A phenylalanine on a β-strand gives this site its character, lying beside a second phenylalanine on a helix and among several charged side chains. The target is an HTH DeoR-type domain-containing protein from Eubacteriales, and the binder is a helical miniprotein of 92 residues. All structures and binding outcomes here come from computation, not measurement.

Target sequence: MKNAKGFVFKRQQAILKYLKEHKSAQTEDLAKLLNTSNITIRRDFQNLENEGVIKRRYGGAVLIEGALNEDPYFNEEDDERHKIKEAIAKKAAEFIEDGDSIFINSSSTAIKVLEYIKDKRVVVITNNGKVLGMNLSSNIEVILTGGEVYGRKQSMVGDIATQILSKITATKCFLGVSGITANSGISTSVLQETTVNMKMLENCNGPTFILTDSSKIGRHHNFSSGDIDKVNFVITDSNADSSEIQKLKDKGVDILFCK

Starting binder: SLSYEEVEEIIKEYLRFVEENKNLSSPTLIRILFIIRKLRKGAKNPKIRELFSEVAEALTDDDLKRARRALIELLKERIKDVRRYSRSGESR

Modelled complex:
Amino acid sequence: MKNAKGFVFKRQQAILKYLKEHKSAQTEDLAKLLNTSNITIRRDFQNLENEGVIKRRYGGAVLIEGALNEDPYFNEEDDERHKIKEAIAKKAAEFIEDGDSIFINSSSTAIKVLEYIKDKRVVVITNNGKVLGMNLSSNIEVILTGGEVYGRKQSMVGDIATQILSKITATKCFLGVSGITANSGISTSVLQETTVNMKMLENCNGPTFILTDSSKIGRHHNFSSGDIDKVNFVITDSNADSSEIQKLKDKGVDILFCK
Amino acid sequence: SLSYEEVEEIIKEYLRFVEENKNLSSPTLIRILFIIRKLRKGAKNPKIRELFSEVAEALTDDDLKRARRALIELLKERIKDVRRYSRSGESR
């Protein structure tokens, strides 16, 4: 096998494509479809269950409701969502200066910031593996946290990632989230990302920015990943619920609207 | 912790900066807002906390006229606080 990780990734994507279409699958059916062994499919099911994407059932698996909703391989963004993410990232880039070191998490919105700082000398510390496919200017130095690569977001997580983050401080922090509320802080739909997000907030010596579209404001997801008192700024679009915005302001969060 | 005189000087510095500039650079804006957040957290007077919040909101709205007015009111309220502490025999 020239690329064992490439075969595992492609096979697991095929499993998830099947589950998105059929909701459930039997091990034998996928083994036949994908021309592989039952043992291999069971191992894939265990890995996907550990990522929180499926639940194993007797003889098979079922897709967890909503697990693929923000996955770029299974959902195309409409033009409006894409434009909102670009506007948020462009606004965030305005606050980055030459000589900054910045944390960027595995959010698709947060990583877009790098497209708008090409003229700035910046050190970027990220757990987002998709950075390797980006065409970045030579002014940007990238430090990958390392760790276990989980999910189709290519998120680096686990003890290695958090241990490296414990040894690094940044001057600014830019996190995307699955939800933010005044009472519960920031949250994610991916358990493995919680500790990384917490460490990035803890080890930032300057402003912390949450980059999110307005639909995530007032939402709480399954896995809390940071207290609201660690959040200084939220960058969002103007469609946010004014009541939820006011609750954040009452907690001392400053809201920055993109255009 | 900052003394009353130190906080007052910061407010005066920001008022002068707002009066002299038609636009704030984005990095300067963030620096000001970050310091305002710290000053707001340290303020015990609820009116002063509210005025710091008004300054922050005005700056994020790019409304320098409103920011100027809130900074002036903030200075006035600080003077009242100094007078209250001076009657207790502790003034800084």

The binder's second helix lies across target Phe233 and Phe95, with its third helix alongside. Each variant makes replacements in the template, the best design up to that point, and is compared with it.

## Variant 1

Problem: What follows from I11L in helix 1 and S26P in helix 2?

Solution: Computed binding goes up, and this variant becomes the template. Binder Pro26 gives up serine's hydrogen bond to target Glu94 but still rests against Glu94 and Phe95. Its rigid, nonpolar ring may suit that aromatic neighbor. Position 11 has no lasting target contact with either side chain, though its contribution cannot be excluded.

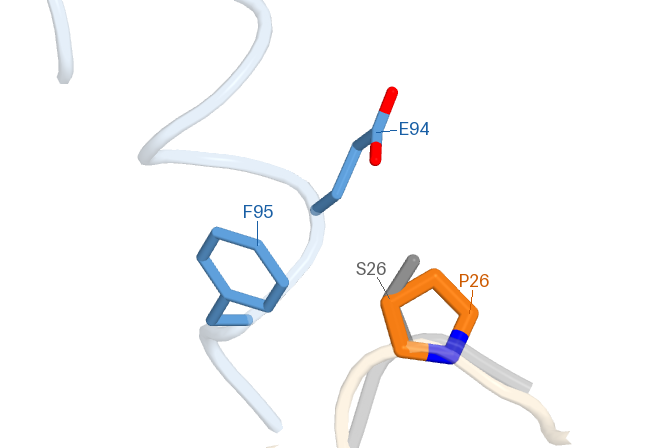
S26P beside target Glu94 and Phe95, with the old side chain gray, the new one orange and target residues blue. These views use one predicted model apiece and draw its polar contacts as dashes; the discussion ignores those that don't recur across predictions.

## Variant 2

Problem: How does the binder fare with I30V in helix 2 and A56K in helix 3?

Solution: It ranks far lower, and no reliable bound arrangement emerges. In the template, Ile30 nestles among target Phe95, Pro207, Phe209 and Phe233, while Ala56 only grazes target Asp254. Valine may underfill that hydrophobic patch, or lysine may be too long for its place.

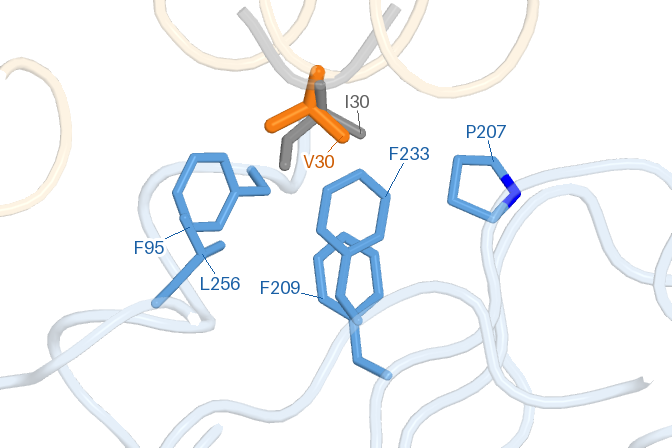
I30V with target Phe95, Pro207, Phe209 and Phe233.

## Variant 3

Problem: What about I30W, together with R40S in a loop?

Solution: The variant underperforms badly in silico. Trp30 keeps target Phe95 and Phe233 but trades Pro207 and Phe209 for Asp254 and Leu256. The binder shifts, and its Pro26 loses contact, suggesting that the indole is too bulky here. Ser40 also drops arginine's faint contacts with target Asp250 and Gly252.

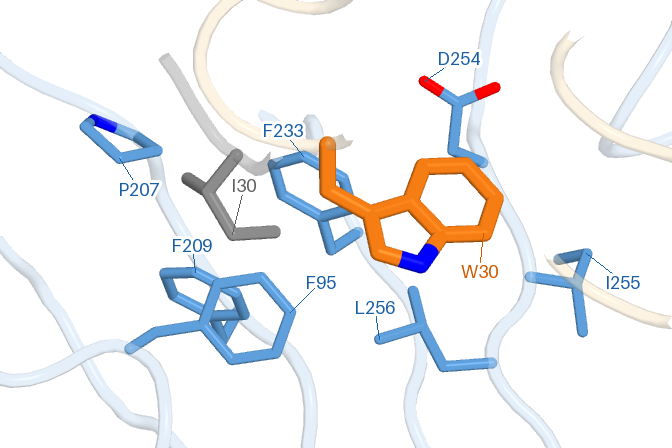
I30W among target Phe95, Phe209, Phe233, Asp254 and Leu256.

## Variant 4

Problem: What happens with F34W in helix 2 and N45S in a loop?

Solution: This variant outperforms the template in silico and takes its place. Like phenylalanine, Trp34 lies against target Gly206, Pro207 and Asn232, but it also reaches Asn205 and Phe233 and hydrogen-bonds to Asn232. A broad ring with an NH donor plausibly suits this partly polar surface.

As the binder resettles, its Arg37 gains a salt bridge to target Asp254 and loses backbone hydrogen bonds to Asp229 and Val231. Position 45 has no persistent contact before or after, so tryptophan is the likelier, though unproven, cause.

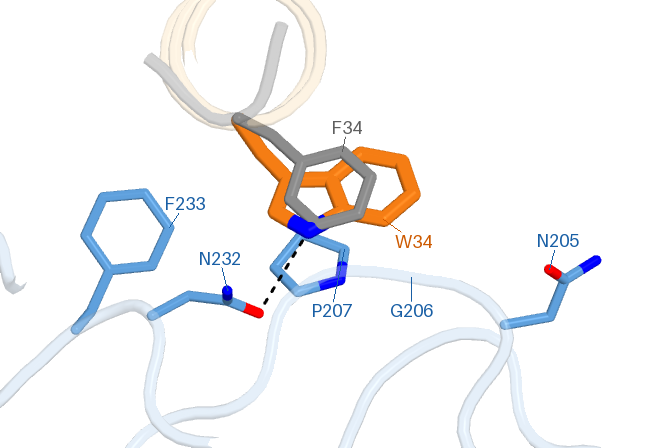
F34W with target Asn205, Gly206, Pro207, Asn232 and Phe233.

## Variant 5

Problem: What do Y4W in helix 1 and I79R in helix 4 do?

Solution: Computed binding goes down sharply. Neither position holds a target contact in either form, yet the binder moves and its Trp34 leaves target Phe233. The replacements may disturb the binder's own fold, but the contacts do not settle the cause.

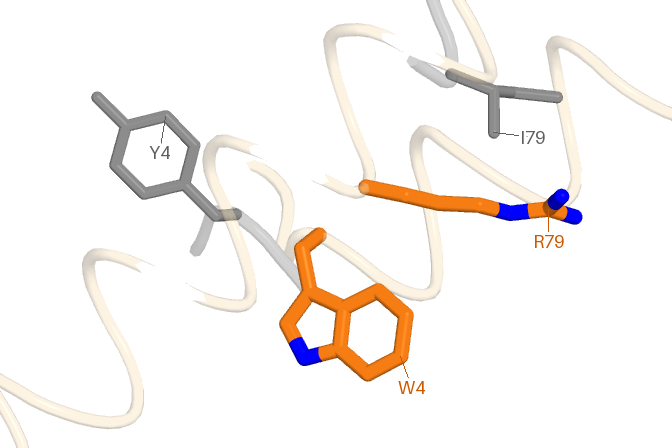
Y4W and I79R, with no target residue near enough to draw.

## Variant 6

Problem: How do W34T in helix 2 and S53E in helix 3 compare with the template?

Solution: The pair is predicted to be very harmful. Thr34 merely brushes target Phe233, giving up tryptophan's broad coverage and its hydrogen bond. Glu53, where serine only skimmed target Lys249, hydrogen-bonds to target Gln246 but sits near the negative Asp250. Lost packing and charge repulsion could both contribute, and the binder shifts.

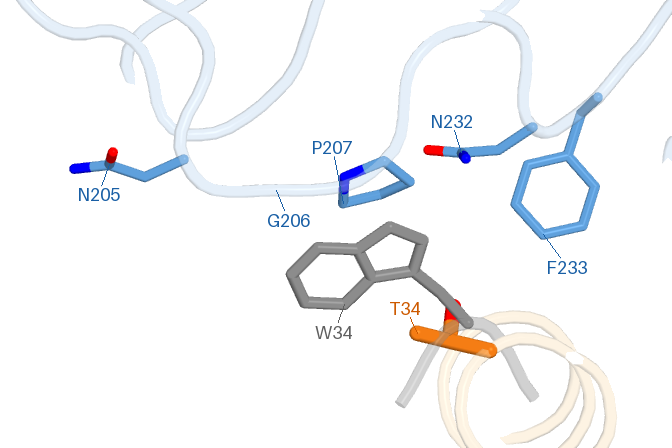
W34T with target Asn205, Gly206, Pro207, Asn232 and Phe233.

## Variant 7

Problem: What comes of the loop replacements S45N and D62K?

Solution: The variant ranks far lower. Binder Asp62 forms a salt bridge with target Lys91, despite the nearby negative Glu94, whereas Lys62 holds no contact. Losing that bridge is a plausible cause. The return to Asn45 adds no contact, but its effect is not tested separately.

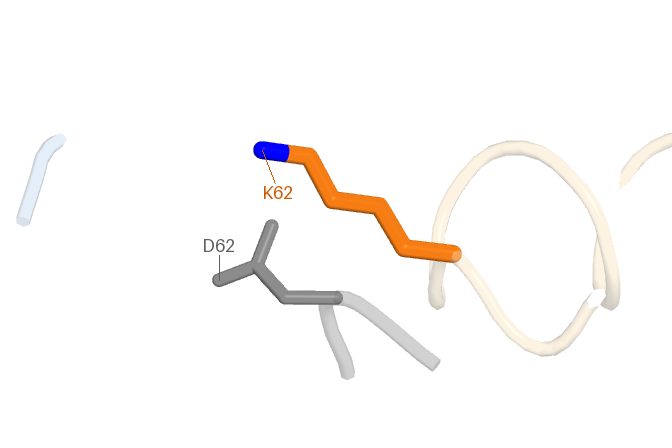
D62K, with the old binder laid onto the new pose and no target residue near enough to draw.

## Variant 8

Problem: What is the effect of R31I and L33F, both in helix 2?

Solution: Computed binding stays about level, so the template stands. Ile31 exchanges arginine's salt bridge to target Glu97 for contact with Pro207, and it removes a positive charge near target Lys172. These effects may offset each other. Phe33 keeps leucine's contact with target Phe233 and adds Asp254, without evident benefit.

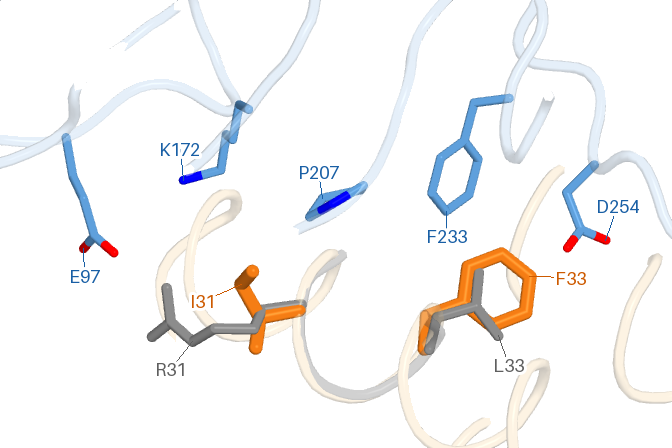
L33F and R31I with target Glu97, Lys172, Pro207, Phe233 and Asp254.

## Variant 9

Problem: How does helix 2 respond to P27H and R31K?

Solution: Together they are predicted to be harmless but no help, and neither is kept. Binder Pro27 touches target Glu94, Phe95 and Glu97, while His27 leaves Glu94 and adds a hydrogen bond to Glu97. Lys31 has no stable contact, again suggesting that arginine's salt bridge is dispensable.

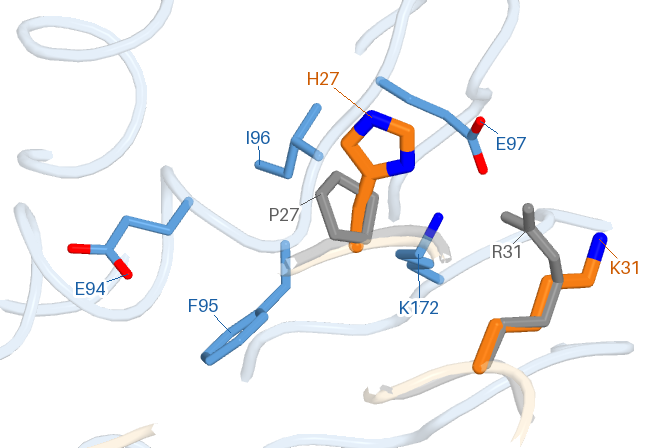
P27H and R31K near target Glu94, Phe95, Glu97 and Lys172.

## Variant 10

Problem: What if helix 2 carries P27F and L33Y?

Solution: Computed binding goes down steeply. Phe27 touches target Phe95 and Glu97 as histidine did, but cannot offer its hydrogen bond. Tyr33 keeps target Phe233 and hydrogen-bonds to Asp254, while binder Arg37 loses its bond to the backbone of target Gly252. Either a greasy ring beside glutamate or a hydroxyl intruding near Arg37 could be responsible.

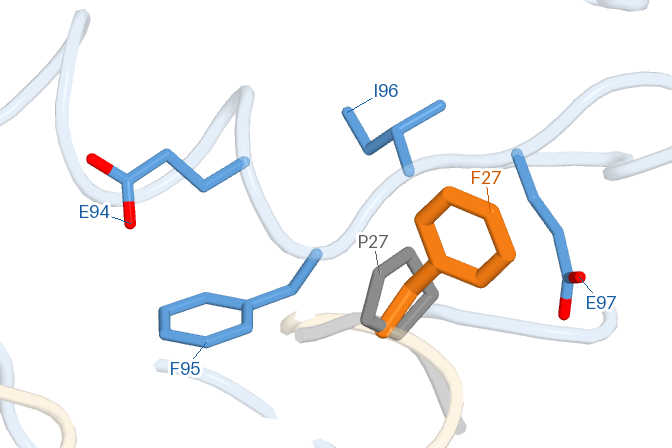
P27F beside target Glu94, Phe95, Ile96 and Glu97.

## Variant 11

Problem: Where do L33V and R37H, both in helix 2, leave the design?

Solution: It ranks about the same, and the template is unchanged. Val33 still meets target Phe233. His37 stays against target Gly252, though without the backbone hydrogen bond, and swaps arginine's salt bridge to Asp254 for a hydrogen bond. A polar link to that aspartate may be enough.

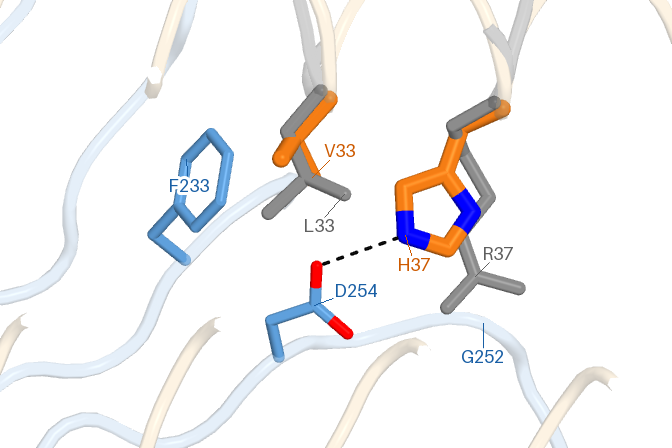
R37H and L33V with target Phe233, Gly252 and Asp254.

## Variant 12

Problem: What results from the adjacent replacements I30Y and R31H?

Solution: The variant underperforms severely in silico, with no trustworthy placement on the target. New contacts therefore cannot be read. Since position 31 has tolerated other side chains, suspicion falls on tyrosine, which would bring bulk and a hydroxyl to Ile30's place among target Phe95, Phe209 and Phe233.

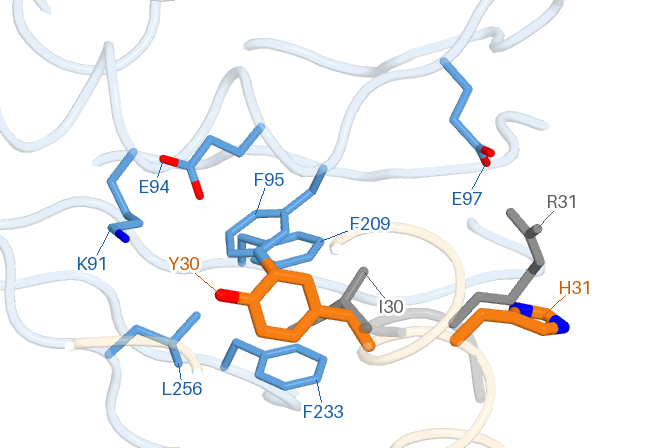
I30Y and R31H with target Phe95, Glu97, Phe209 and Phe233.

## Variant 13

Problem: How does I30F fare alongside F52R in helix 3?

Solution: The combination is predicted to be strongly harmful. Phe30 retains isoleucine's partners and adds target Leu256. Arg52 forms a salt bridge to target Asp254, which Phe52 hardly reached, while binder Arg37 loses its own bridge there. Crowding at position 30 or competition between the arginines may outweigh the added contacts.

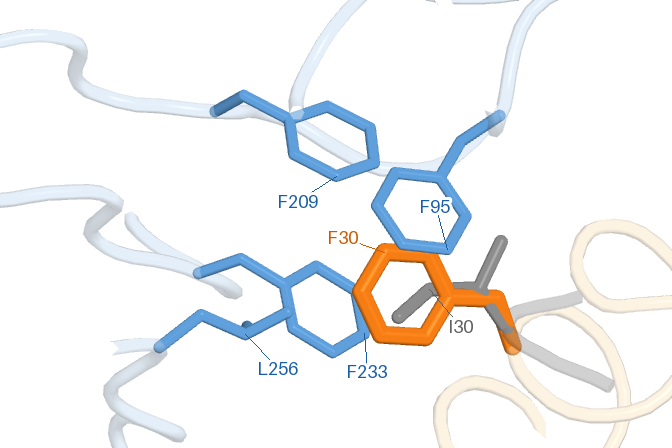
I30F among target Phe95, Phe209, Phe233 and Leu256.

## Variant 14

Problem: What happens when I30V is paired with D62Q?

Solution: Computed binding goes down. Val30 still touches target Phe95, Phe209 and Phe233, but neutral Gln62 loses the salt bridge to target Lys91. The binder shifts, separating its Trp34 from Phe233 and breaking its Arg37 bridge to Asp254. Looser packing and the missing charge both fit earlier results, and neither can be singled out.

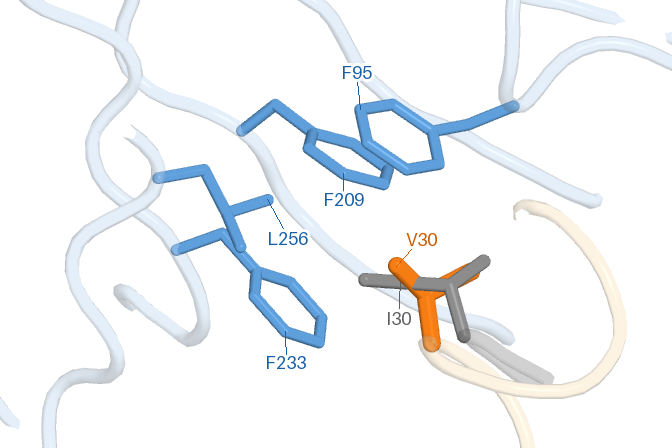
I30V among target Phe95, Phe209, Phe233 and Leu256.

## Variant 15

Problem: What do R31H and R37T do in helix 2?

Solution: This variant ranks lower. His31 loses the salt bridge to target Glu97, a loss tolerated before. Thr37 only grazes target Asn232 and gives up Gly252 and Asp254. Threonine is probably too short to make the polar link that arginine and histidine provide.

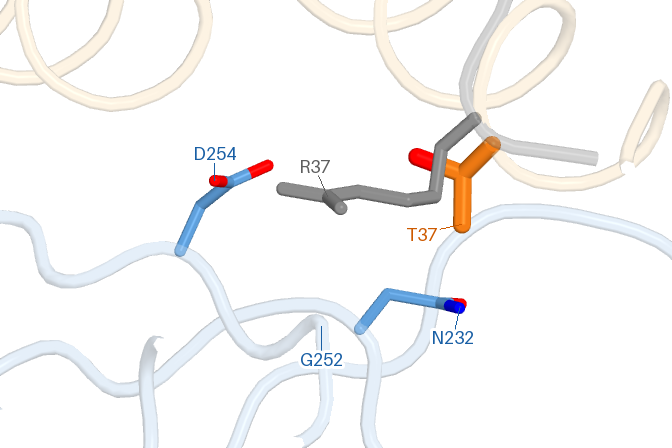
R37T near target Asn232, Gly252 and Asp254.

## The resulting design

Variant 4 is the best overall, carrying I11L, S26P, F34W and N45S. It far outperforms the starting binder in silico, and its interface is predicted with confidence.

Final binder: SLSYEEVEEILKEYLRFVEENKNLSPPTLIRILWIIRKLRKGAKSPKIRELFSEVAEALTDDDLKRARRALIELLKERIKDVRRYSRSGESR

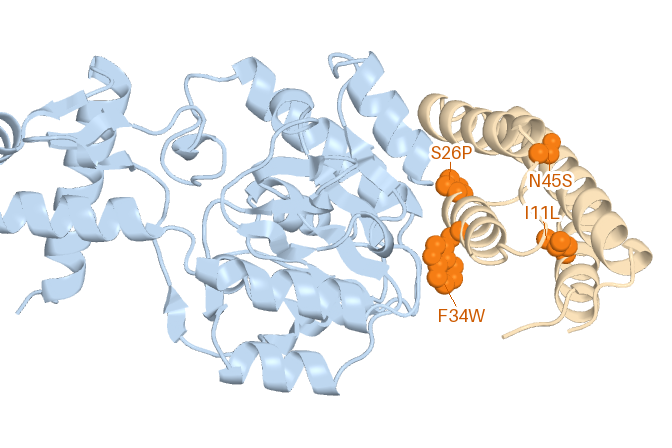
The final complex, with the target pale blue, the binder pale orange and side chains that differ from the start as orange spheres.

## What this target wants

Because the replacements come in pairs, these preferences are inferences. The predictions favor isoleucine at binder position 30, against target Phe95, Phe209 and Phe233. Every variant with valine or an aromatic residue there ranks lower. At position 34 they favor tryptophan, which covers the target's Asn205–Pro207 loop and hydrogen-bonds to Asn232.

Around this center, they favor binder Pro26 against target Glu94 and Phe95, arginine or histidine at 37 reaching target Asp254, and an acidic residue at 62 facing target Lys91. Binder Leu59 and Thr60 add hydrogen bonds to Lys91 through their backbones, though neither is varied. There is more latitude at 31, which accepts isoleucine or lysine, at 33, which accepts valine or phenylalanine, and at 27, which accepts histidine.

The predictions argue against shrinking binder position 34 or 37 to threonine, removing the negative charge at 62, and combining Phe27 with Tyr33. They also discourage drastic replacements away from the interface, where computed binding can fall even though the altered residues make no lasting contact with the target.